Student: The chemical problem here is a surface that is largely oily and aromatic, yet broken up by basic side chains and by loops with exposed backbone. What must a small helical protein offer such a site? The target is serine acetyltransferase from Betaproteobacteria, perhaps only one domain of it, and the binder is a 65-residue minibinder.
Target sequence: MDIIRLSSSALDQEGLRHPQWSKFFSPRFTPVLLVRLARYFYLHRWLRIFSPVLTWLNVVIFGIEVTTRCHIGGGLMLPHTVGTVIGSTKIGNNVTIFQGVTLGAKYADLTFDVSQRPTVGDDVMIGAGAKVLGGIHLGDSSTVAANSLVLDSLPDGSLAIGVPAKIKLKI
Starting binder: SSEEEIDEMLEAMYKIFKKGVDKLLEIAKKIAKKHGLSTDIAEEIYEKALEAFKKALKDLRPDLQ

Folding the sequences together gives this model.
């Protein structure tokens, strides 16, 4: 049977006709939807009490925790989610964050102190297992290598690599 | 064409969500009237949930390109 040809039968042939639908239910799409929805619930008075349910679902199903206090620009890419904690205050556009990444304060921060949390610019890539800690800024187009421990701000276009990370300027 | 497919899928997702919250609002109104309660809070939650879902889908759209 040609998957382009759709009948009006009771079968779920619509999904086969439009393979883009499987993309919407993939582990890559749904975690981002839950992140976006949880933040919008958080920002609306009557819905705020339900926002933790959405964050909890993201943790249980996909192993990713994202604070609703973080503004995230468009184009967020989460190729894999398991073990990632996003506790930053701002993430720009077109950022890619792999699995096992931590963005957060160096020490326990029960009050969510903005000055102790990272910010991320545009077009940043954060490799798997990287830890980005403290009130530091990852400049636009910077790269954090996998498993690196970043404790200092990155200039635009630089590479952070190692434990603790050393900053290398990319040209 | 692929942007039209994305928009079509996002619209379909919104329609599915809206059908679900329409039914929840209907149930909530029925319960409120049975107990002599106002429906104002249920209607506000309904409107804000739809608004939040629209905004979440709008913000998600760049993630799909």
């Amino acid at each position: 049977m040609d998957i382009i040809r759709l009948s009006s039968s009771a079968l779920d042939q619509e999904g086969l006709r439009h393979p883009q639908w499987s993309k919407f239910f993939s582990p890559r799409f749904t975690p981002v939807l839950l992140v976006r929805l949880a933040r919008y619930f958080y920002l609306h008075r009557w819905l705020r009490i339900f926002s933790p349910v959405l964050t909890w679902l993201n943790v249980v199903i996909f192993g990713i925790e994202v604070t609703t206090r973080c503004h995230i620009g468009g184009g967020l890419m989460l190729p894999h989610t398991v073990g990632t904690v996003i506790g930053s205050t701002k993430i720009g556009n077109n950022v890619t964050i792999f699995q096992g990444v931590t963005l957060g304060a160096k020490y326990a921060d029960l009050t969510f102190d903005v000055s102790q949390r990272p910010t991320v610019g545009d077009d940043v890539m954060i490799g798997a297992g990287a830890k980005v800690l403290g009130g530091i800024h990852l400049g636009d187009s910077s790269t954090v290598a996998a498993n690196s421990l970043v404790l200092d701000s990155l200039p635009d276009g630089s590479l952070a690599i190692g434990v603790p990370a050393k900053i290398k300027l990319k040209i | 064409s692929s942007e039209e497919e994305i928009d079509e899928m996002l619209e379909a997702m919104y329609k599915i969500f809206k059908k679900g919250v329409d039914k929840l609002l209907e149930i909530a109104k029925k319960i409120a009237k049975k107990h002599g309660l106002s429906t104002d809070i249920a209607e506000e939650i309904y409107e804000k949930a739809l608004e939040a879902f629209k905004k979440a889908l709008k913000d998600l759209r760049p993630d799909l390109q």

Tutor: Start with how the two fit together. Binder helix 2 does most of the work: Ile45 lies against target Trp46, Ala52 against Tyr40 and Phe41, and Leu60 against Phe29, Val32 and Leu33. Binder Asp63 pairs with target Arg36. Helix 1 adds Met9 and Met13, which meet target Trp21, Phe24 and Phe29. Every structure and outcome here is computed, with a model scoring how good each interface looks; nothing was measured, and whether any design really binds is unknown.

Student: Trial 1 combines two substitutions, E8A in helix 1 and K48Q in helix 2. What happens?

Tutor: Predicted affinity increases, so this double variant becomes the current lead. Position 8 has no steady target contact before or after. At position 48, Lys packs only on target Leu47, whereas Gln also reaches His44 and Trp46 and hydrogen-bonds to the backbone of Trp46. An uncharged side chain that can hydrogen-bond plausibly suits this loop, but the pose shifts and the two substitutions were not separated.

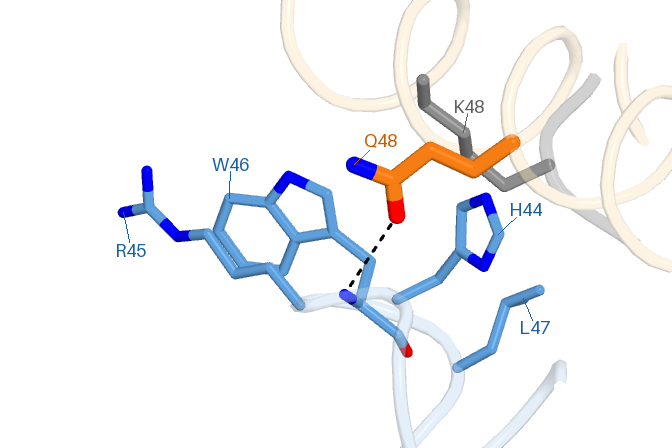
K48Q in trial 1, with the old side chain gray, the new one orange and target residues His44, Arg45, Trp46 and Leu47 blue. Here and below, any dashes link polar atoms that lie close in one sampled model; the discussion ignores those that don't recur across predictions.

Student: Trial 2 is D59T, in helix 2. Can a small hydroxyl side chain replace an acid here?

Tutor: The substitution is predicted to weaken binding, and the current lead stays. Its Asp59 packs on target Arg36 and Tyr40 and hydrogen-bonds to Tyr40. For Thr59 the model finds no placement it trusts, so the new contacts are unknown. Losing a negative charge beside Arg36 is a likely part of the cost.

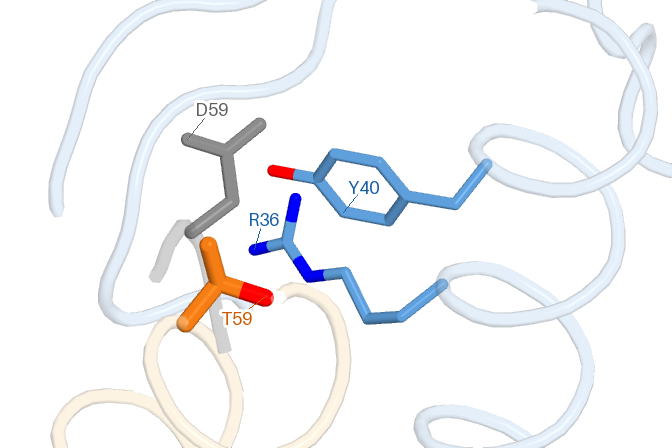
D59T in trial 2, drawn with target residues Arg36 and Tyr40.

Student: Trial 3 is D63W, one helical turn further along. Does a large aromatic do well there?

Tutor: It is predicted to be harmful, so the current lead is kept. Asp63 forms a salt bridge with target Arg36, hydrogen-bonds to the backbone of Gly75 and Leu76, and packs on Val32. Trp cannot supply the negative charge, which probably matters here, and its own position is not predicted with confidence.

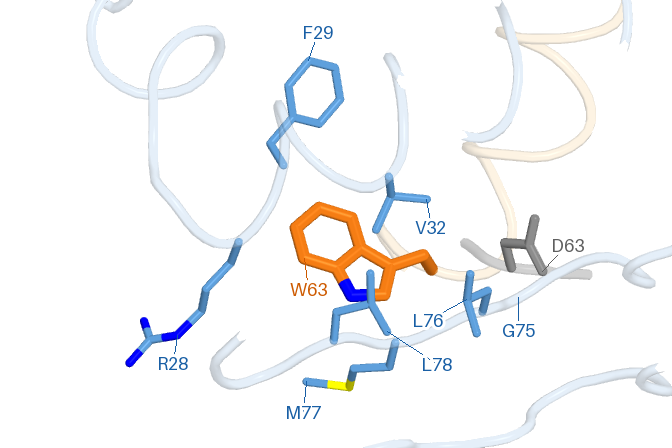
D63W in trial 3, drawn with target residues Arg28, Phe29, Val32, Gly75, Leu76, Met77 and Leu78.

Student: Trial 4 makes two polar positions oily: Q48M and D59L, both in helix 2.

Tutor: Predicted affinity decreases sharply, and the current lead remains. In it, Gln48 touches target His44, Trp46 and Leu47 and hydrogen-bonds to the backbone of Trp46, while Asp59 hydrogen-bonds to Tyr40. Neither Met nor Leu has a side chain that can form ordinary hydrogen bonds, a plausible reason for the loss. The model is unsure of the new pose, and the pair cannot show which change costs more.

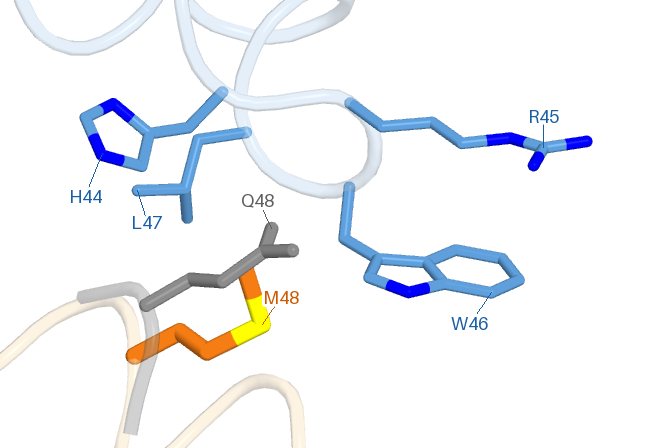
Q48M in trial 4, drawn with target residues His44, Arg45, Trp46 and Leu47.

Student: Trial 5 pairs I45K with L57F, again in helix 2. One adds charge, the other an aromatic ring.

Tutor: Together they are predicted to weaken binding, so the current lead is unchanged. Ile45 packs on target Trp46; Lys45 finds no steady partner. Phe57 does gain contact with Leu33 and Leu37, where Leu57 only grazes Leu33. But the pose shifts, and binder Ile41 and Glu44 both lose Trp46. A charged side chain is probably a poor match for that aromatic surface, though the pair leaves the blame unassigned.

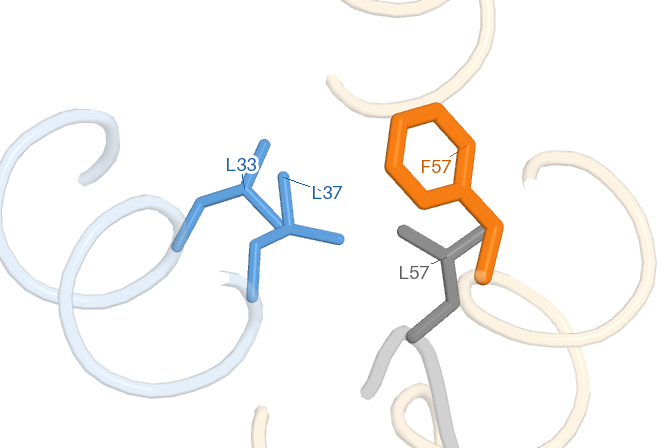
L57F in trial 5, drawn with target residues Leu33 and Leu37.

Student: Trial 6 is A52L with D59V. Both put branched, oily side chains on helix 2.

Tutor: This pair is predicted to be very harmful, and the current lead holds. Ala52 sits against target Tyr40 and Phe41, and Asp59 contacts Arg36 and Tyr40. Val59 removes the acid's charge and hydrogen bond, while Leu52 adds bulk at a contact made by a small residue. Either could contribute, but no reliable pose emerges to tell them apart.

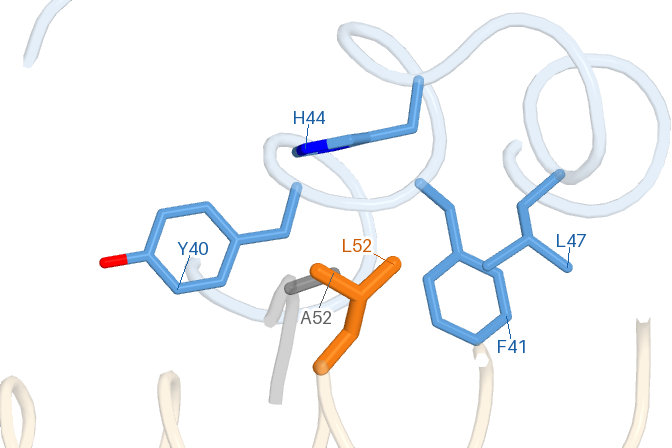
A52L in trial 6, drawn with target residues Tyr40, Phe41, His44 and Leu47.

Student: Trial 7 is E51Y with A56I, so two helix 2 side chains grow larger.

Tutor: Predicted affinity falls a long way; the current lead carries on. Glu51 makes only slight contact with target His44, whereas Ala56 packs on Arg36 and Leu37. Extra bulk at position 56 may be hard to fit, but Tyr51 changes at the same time and the modelled pose is not dependable.

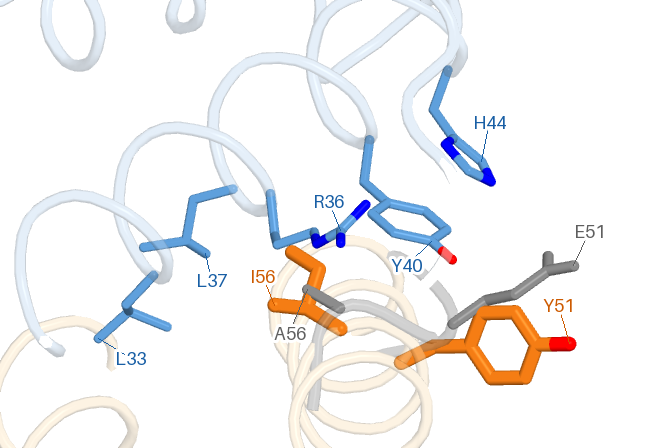
A56I and E51Y in trial 7, drawn with target residues Leu33, Arg36, Leu37, Tyr40 and His44.

Student: Trial 8 is L57A with L64K, trimming one leucine and charging another near the end of helix 2.

Tutor: The combination is predicted to weaken binding, and the current lead stays in place. Position 57 only grazes target Leu33 either way. Leu64 packs on Phe29, but Lys64 has no steady contact, consistent with charge suiting an aromatic neighbor poorly. The pose also shifts: Gln48 loses His44 and Trp46, although binder Met13, Phe17 and Phe53 gain contacts. The effects of the two substitutions remain entangled.

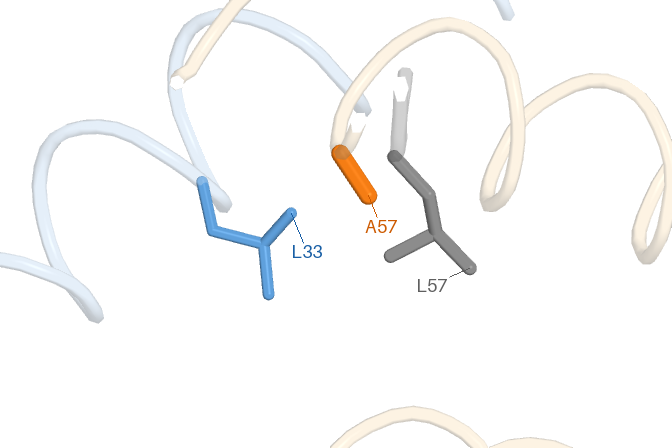
L57A in trial 8, drawn with target residue Leu33.

Student: Trial 9 is I45E alone. What does a negative charge do at position 45?

Tutor: It is predicted to be severely harmful, leaving the current lead as it was. Ile45 packs on target Trp46, and Glu swaps that oily side chain for a charged one, the likely problem. Where Glu45 would sit is uncertain. Trial 5 put a positive charge here, also with a worse prediction, though alongside another change.

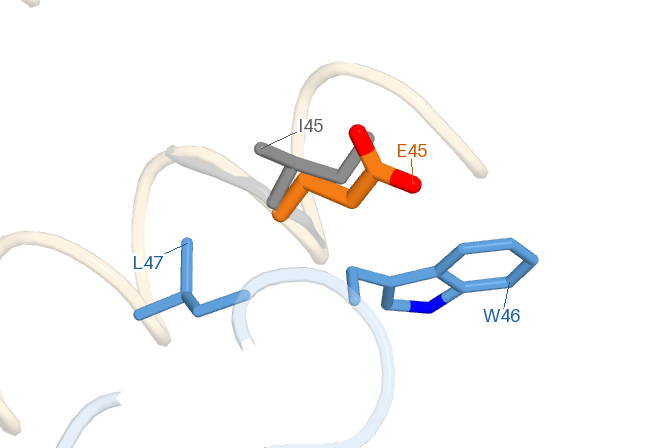
I45E in trial 9, laid onto the earlier design's pose, with target residues Trp46 and Leu47.

Student: Trial 10 joins E51K and L57Y, both in helix 2.

Tutor: Binding is predicted to weaken, and the current lead goes forward. In it, Glu51 and Leu57 make only marginal contact with target His44 and Leu33; Lys51 and Tyr57 make no steady contact at all. The pose moves, and Gln48 loses His44 and its hydrogen bond to the backbone of Trp46. That loss may explain the result better than either replaced side chain, but the trial cannot divide the effect.

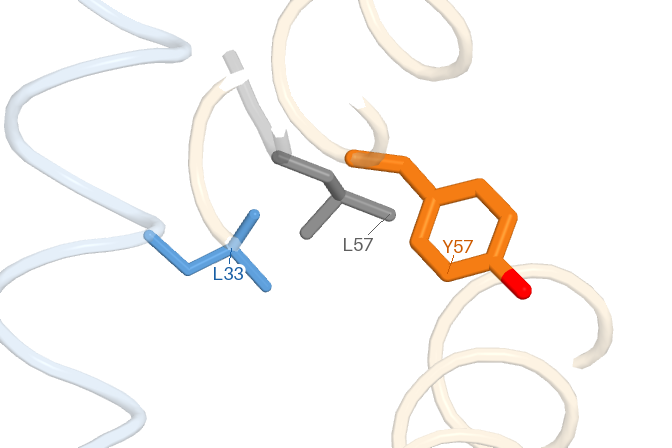
L57Y in trial 10, drawn with target residue Leu33.

Student: Trial 11 is A52S, a small side chain exchanged for another small one.

Tutor: Predicted affinity drops strongly, so the current lead is retained. Ala52 packs on target Tyr40 and Phe41. Ser is only slightly larger but brings a polar hydroxyl, which may be unwelcome against those rings. The size of the drop is still surprising, and without a trustworthy pose the contacts do not fully explain it.

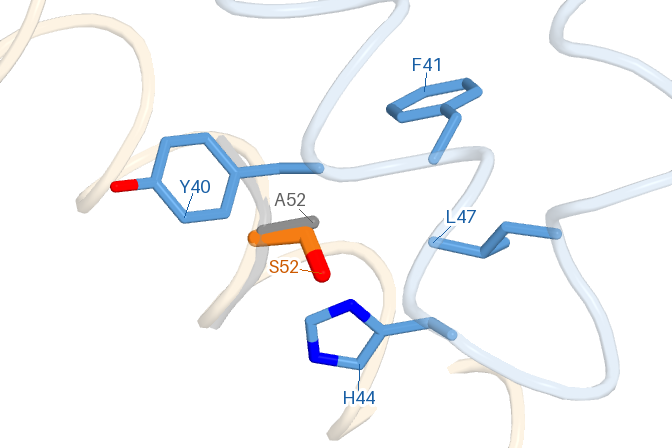
A52S in trial 11, laid onto the earlier design's pose, with target residues Tyr40, Phe41, His44 and Leu47.

Student: Trial 12 is I41W plus A56L. Both enlarge oily side chains on helix 2.

Tutor: The pair is predicted to be very harmful, and the current lead survives. Ile41 packs on target Trp46, and Ala56 on Arg36 and Leu37. Both replacements stay nonpolar, so added size is the likelier difficulty. Which one matters more is open, as the model cannot place them confidently.

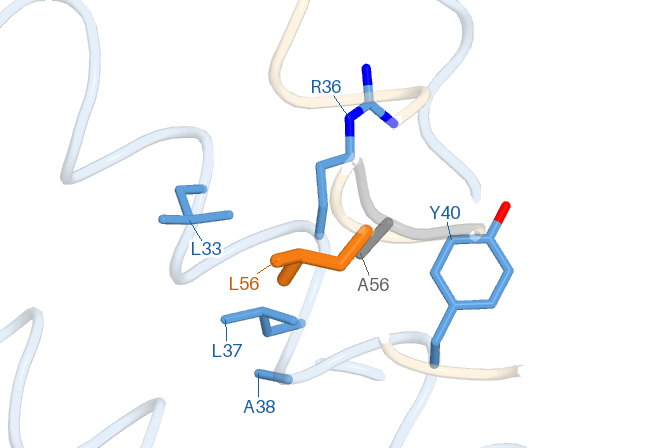
A56L in trial 12, laid onto the earlier design's pose, with target residues Leu33, Arg36, Leu37, Ala38 and Tyr40.

Student: Trial 13 is A52H with F53I, neighbors in helix 2.

Tutor: Together they are predicted to weaken binding greatly; the current lead does not change. Ala52 contacts target Tyr40 and Phe41, while Phe53 packs on Leu37. His52 is larger and more polar than Ala, and Ile53 gives up an aromatic ring. Either change could hurt, and again no firm pose separates them.

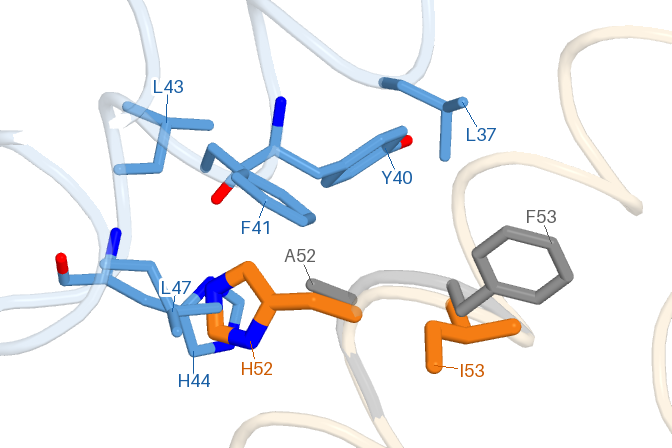
A52H and F53I in trial 13, laid onto the earlier design's pose, with target residues Leu37, Tyr40, Phe41, Leu43, His44 and Leu47.

Student: Trial 14 is L60W, a single substitution late in helix 2. Is there room for the largest side chain?

Tutor: Yes, in the model: predicted affinity increases by a large margin, and L60W joins the current lead. Leu60 already packs on target Phe29, Val32 and Leu33. Trp60 keeps all three and adds a hydrogen bond to the backbone of Phe29. A broad aromatic side chain that can also hydrogen-bond plausibly suits this spot. The pose shifts too: binder Ile6, Met9 and Ala12 gain contacts with Phe24 or Trp21, while Met13 loses Phe24 and Leu33.

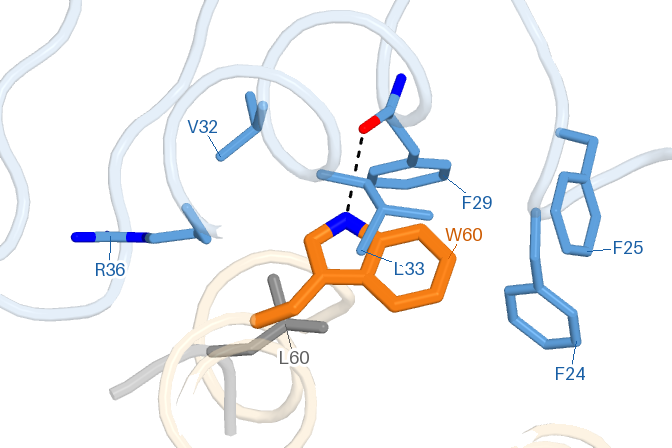
L60W in trial 14, drawn with target residues Phe24, Phe25, Phe29, Val32, Leu33 and Arg36.

Student: Trial 15 is K55M with P62Y, both in helix 2.

Tutor: The pair is predicted to strengthen binding and becomes the current lead. Position 55 packs on target Tyr40 before and after; Met is uncharged and oily, which may suit that ring better than Lys. Tyr62 touches Gly74 and Gly75 only lightly, where Pro62 packed on Gly74. The contacts therefore do not clearly account for the gain, nor show which substitution brings it.

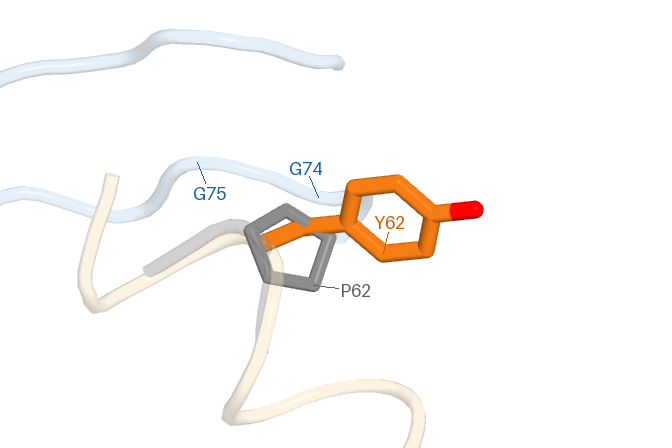
P62Y in trial 15, drawn with target residues Gly74 and Gly75.

Student: Trial 16 is A49M with Y62K. Does more reach help at either place?

Tutor: The pair is predicted to be harmless, with affinity essentially unchanged, so the current lead is not replaced. Met49 packs on target Leu47, which Ala49 only brushes, and Lys62 packs on Gly74 more firmly than Tyr62 does. Extra contact here brings no predicted benefit, and the contacts do not say why.

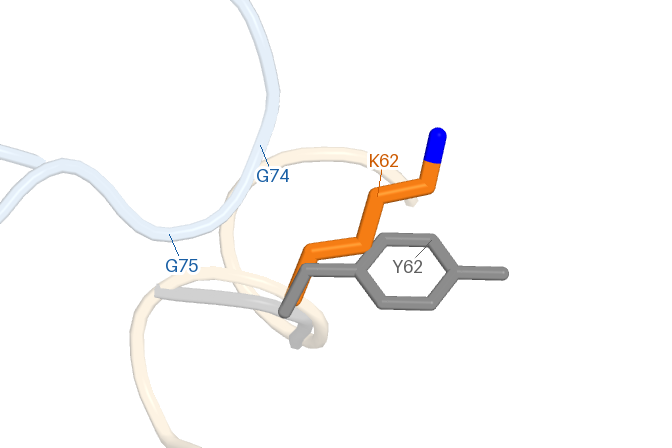
Y62K in trial 16, drawn with target residues Gly74 and Gly75.

Student: Trial 17 is Q48E with E51D: one position gains an acid, the other keeps one but shortens it.

Tutor: Predicted affinity holds level, and the current lead stays. Glu48 keeps Gln48's contacts with target His44, Trp46 and Leu47, and hydrogen-bonds to the backbone of Arg45, Trp46 and Leu47. Asp51 hydrogen-bonds to His44. Like Gln, Glu can accept hydrogen bonds, which may be why the exchange is tolerated, yet the added bonds earn no predicted gain.

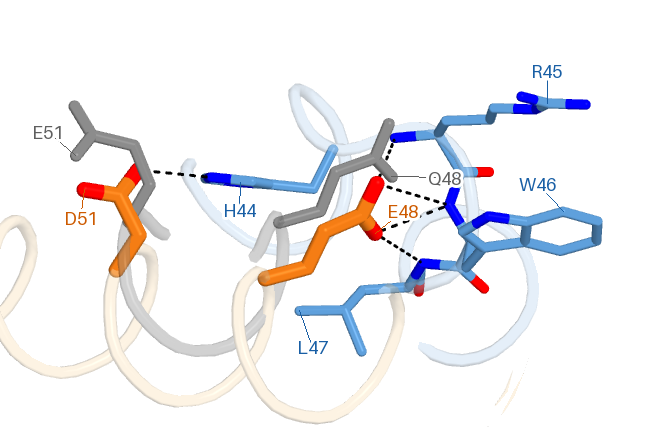
Q48E and E51D in trial 17, drawn with target residues His44, Arg45, Trp46 and Leu47.

Student: Trial 18 is A56F alone. What does a ring do at position 56?

Tutor: It is predicted to be very harmful, and the current lead is kept. Phe56 holds on to target Arg36 and Leu37 and even adds Leu33, but Trp60 loses its contact with Phe29. The bulky ring probably disturbs its surroundings, so a local gain can come with a worse interface overall.

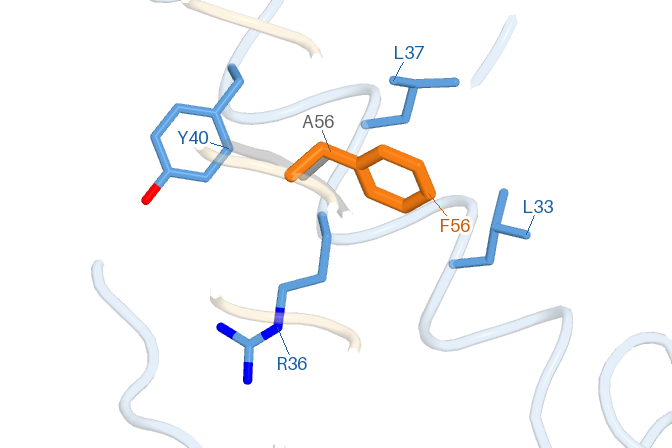
A56F in trial 18, drawn with target residues Leu33, Arg36, Leu37 and Tyr40.

Student: Which design is best overall, then?

Tutor: The lead from trial 15, carrying E8A, K48Q, K55M, L60W and P62Y. Its predicted affinity is far better than the starting design's, and its modelled interface is confident.
Final binder: SSEEEIDAMLEAMYKIFKKGVDKLLEIAKKIAKKHGLSTDIAEEIYEQALEAFKMALKDWRYDLQ

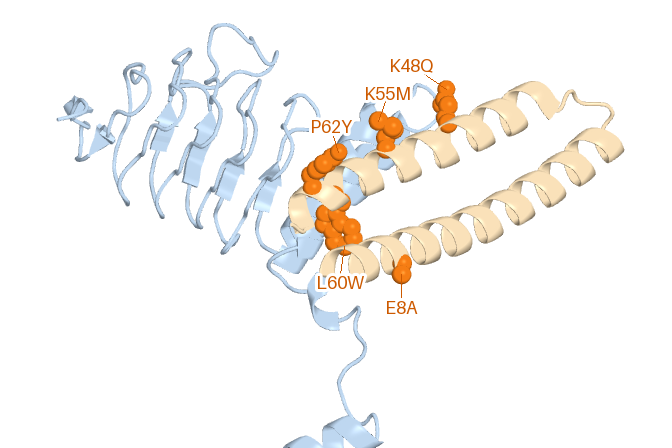
The whole final complex, target pale blue and binder pale orange, with the side chains that differ from the start as orange spheres.

Student: So what does this target want from a binder?

Tutor: The predictions favor a mostly oily helix 2 with polar groups at a few exact places. The clearest gain is Trp at position 60, against target Phe29, Val32 and Leu33. Keep position 45 oily against Trp46: Glu alone is predicted to be very harmful, and Lys fared badly in a pair. Keep Ala at 52 and 56. Ser52 and Phe56 each fail alone in the predictions, and the larger residues tried at both places fail in pairs.

Keep the acids at 59 and 63, which face Arg36; D59T and D63W each weaken predicted binding on their own. At 48, favor a side chain that can hydrogen-bond to the loop backbone around Trp46: Gln and Glu both appear in favorable or neutral pairs, while Met appears in a poor one. Met55 and Tyr62 are favored only as a pair, and Lys62 was tolerated alongside Met49. Leave Leu57 and Leu64 alone for now, since their changes came only in weaker pairs.

In helix 1, the final model places Ile6, Met9 and Ala12 near Trp21 and Phe24, and Glu5 in a salt bridge with Lys23, but no trial tests those residues. Above all, avoid charge against Trp46, bulk at position 56, and the assumption that more contacts must mean stronger predicted binding.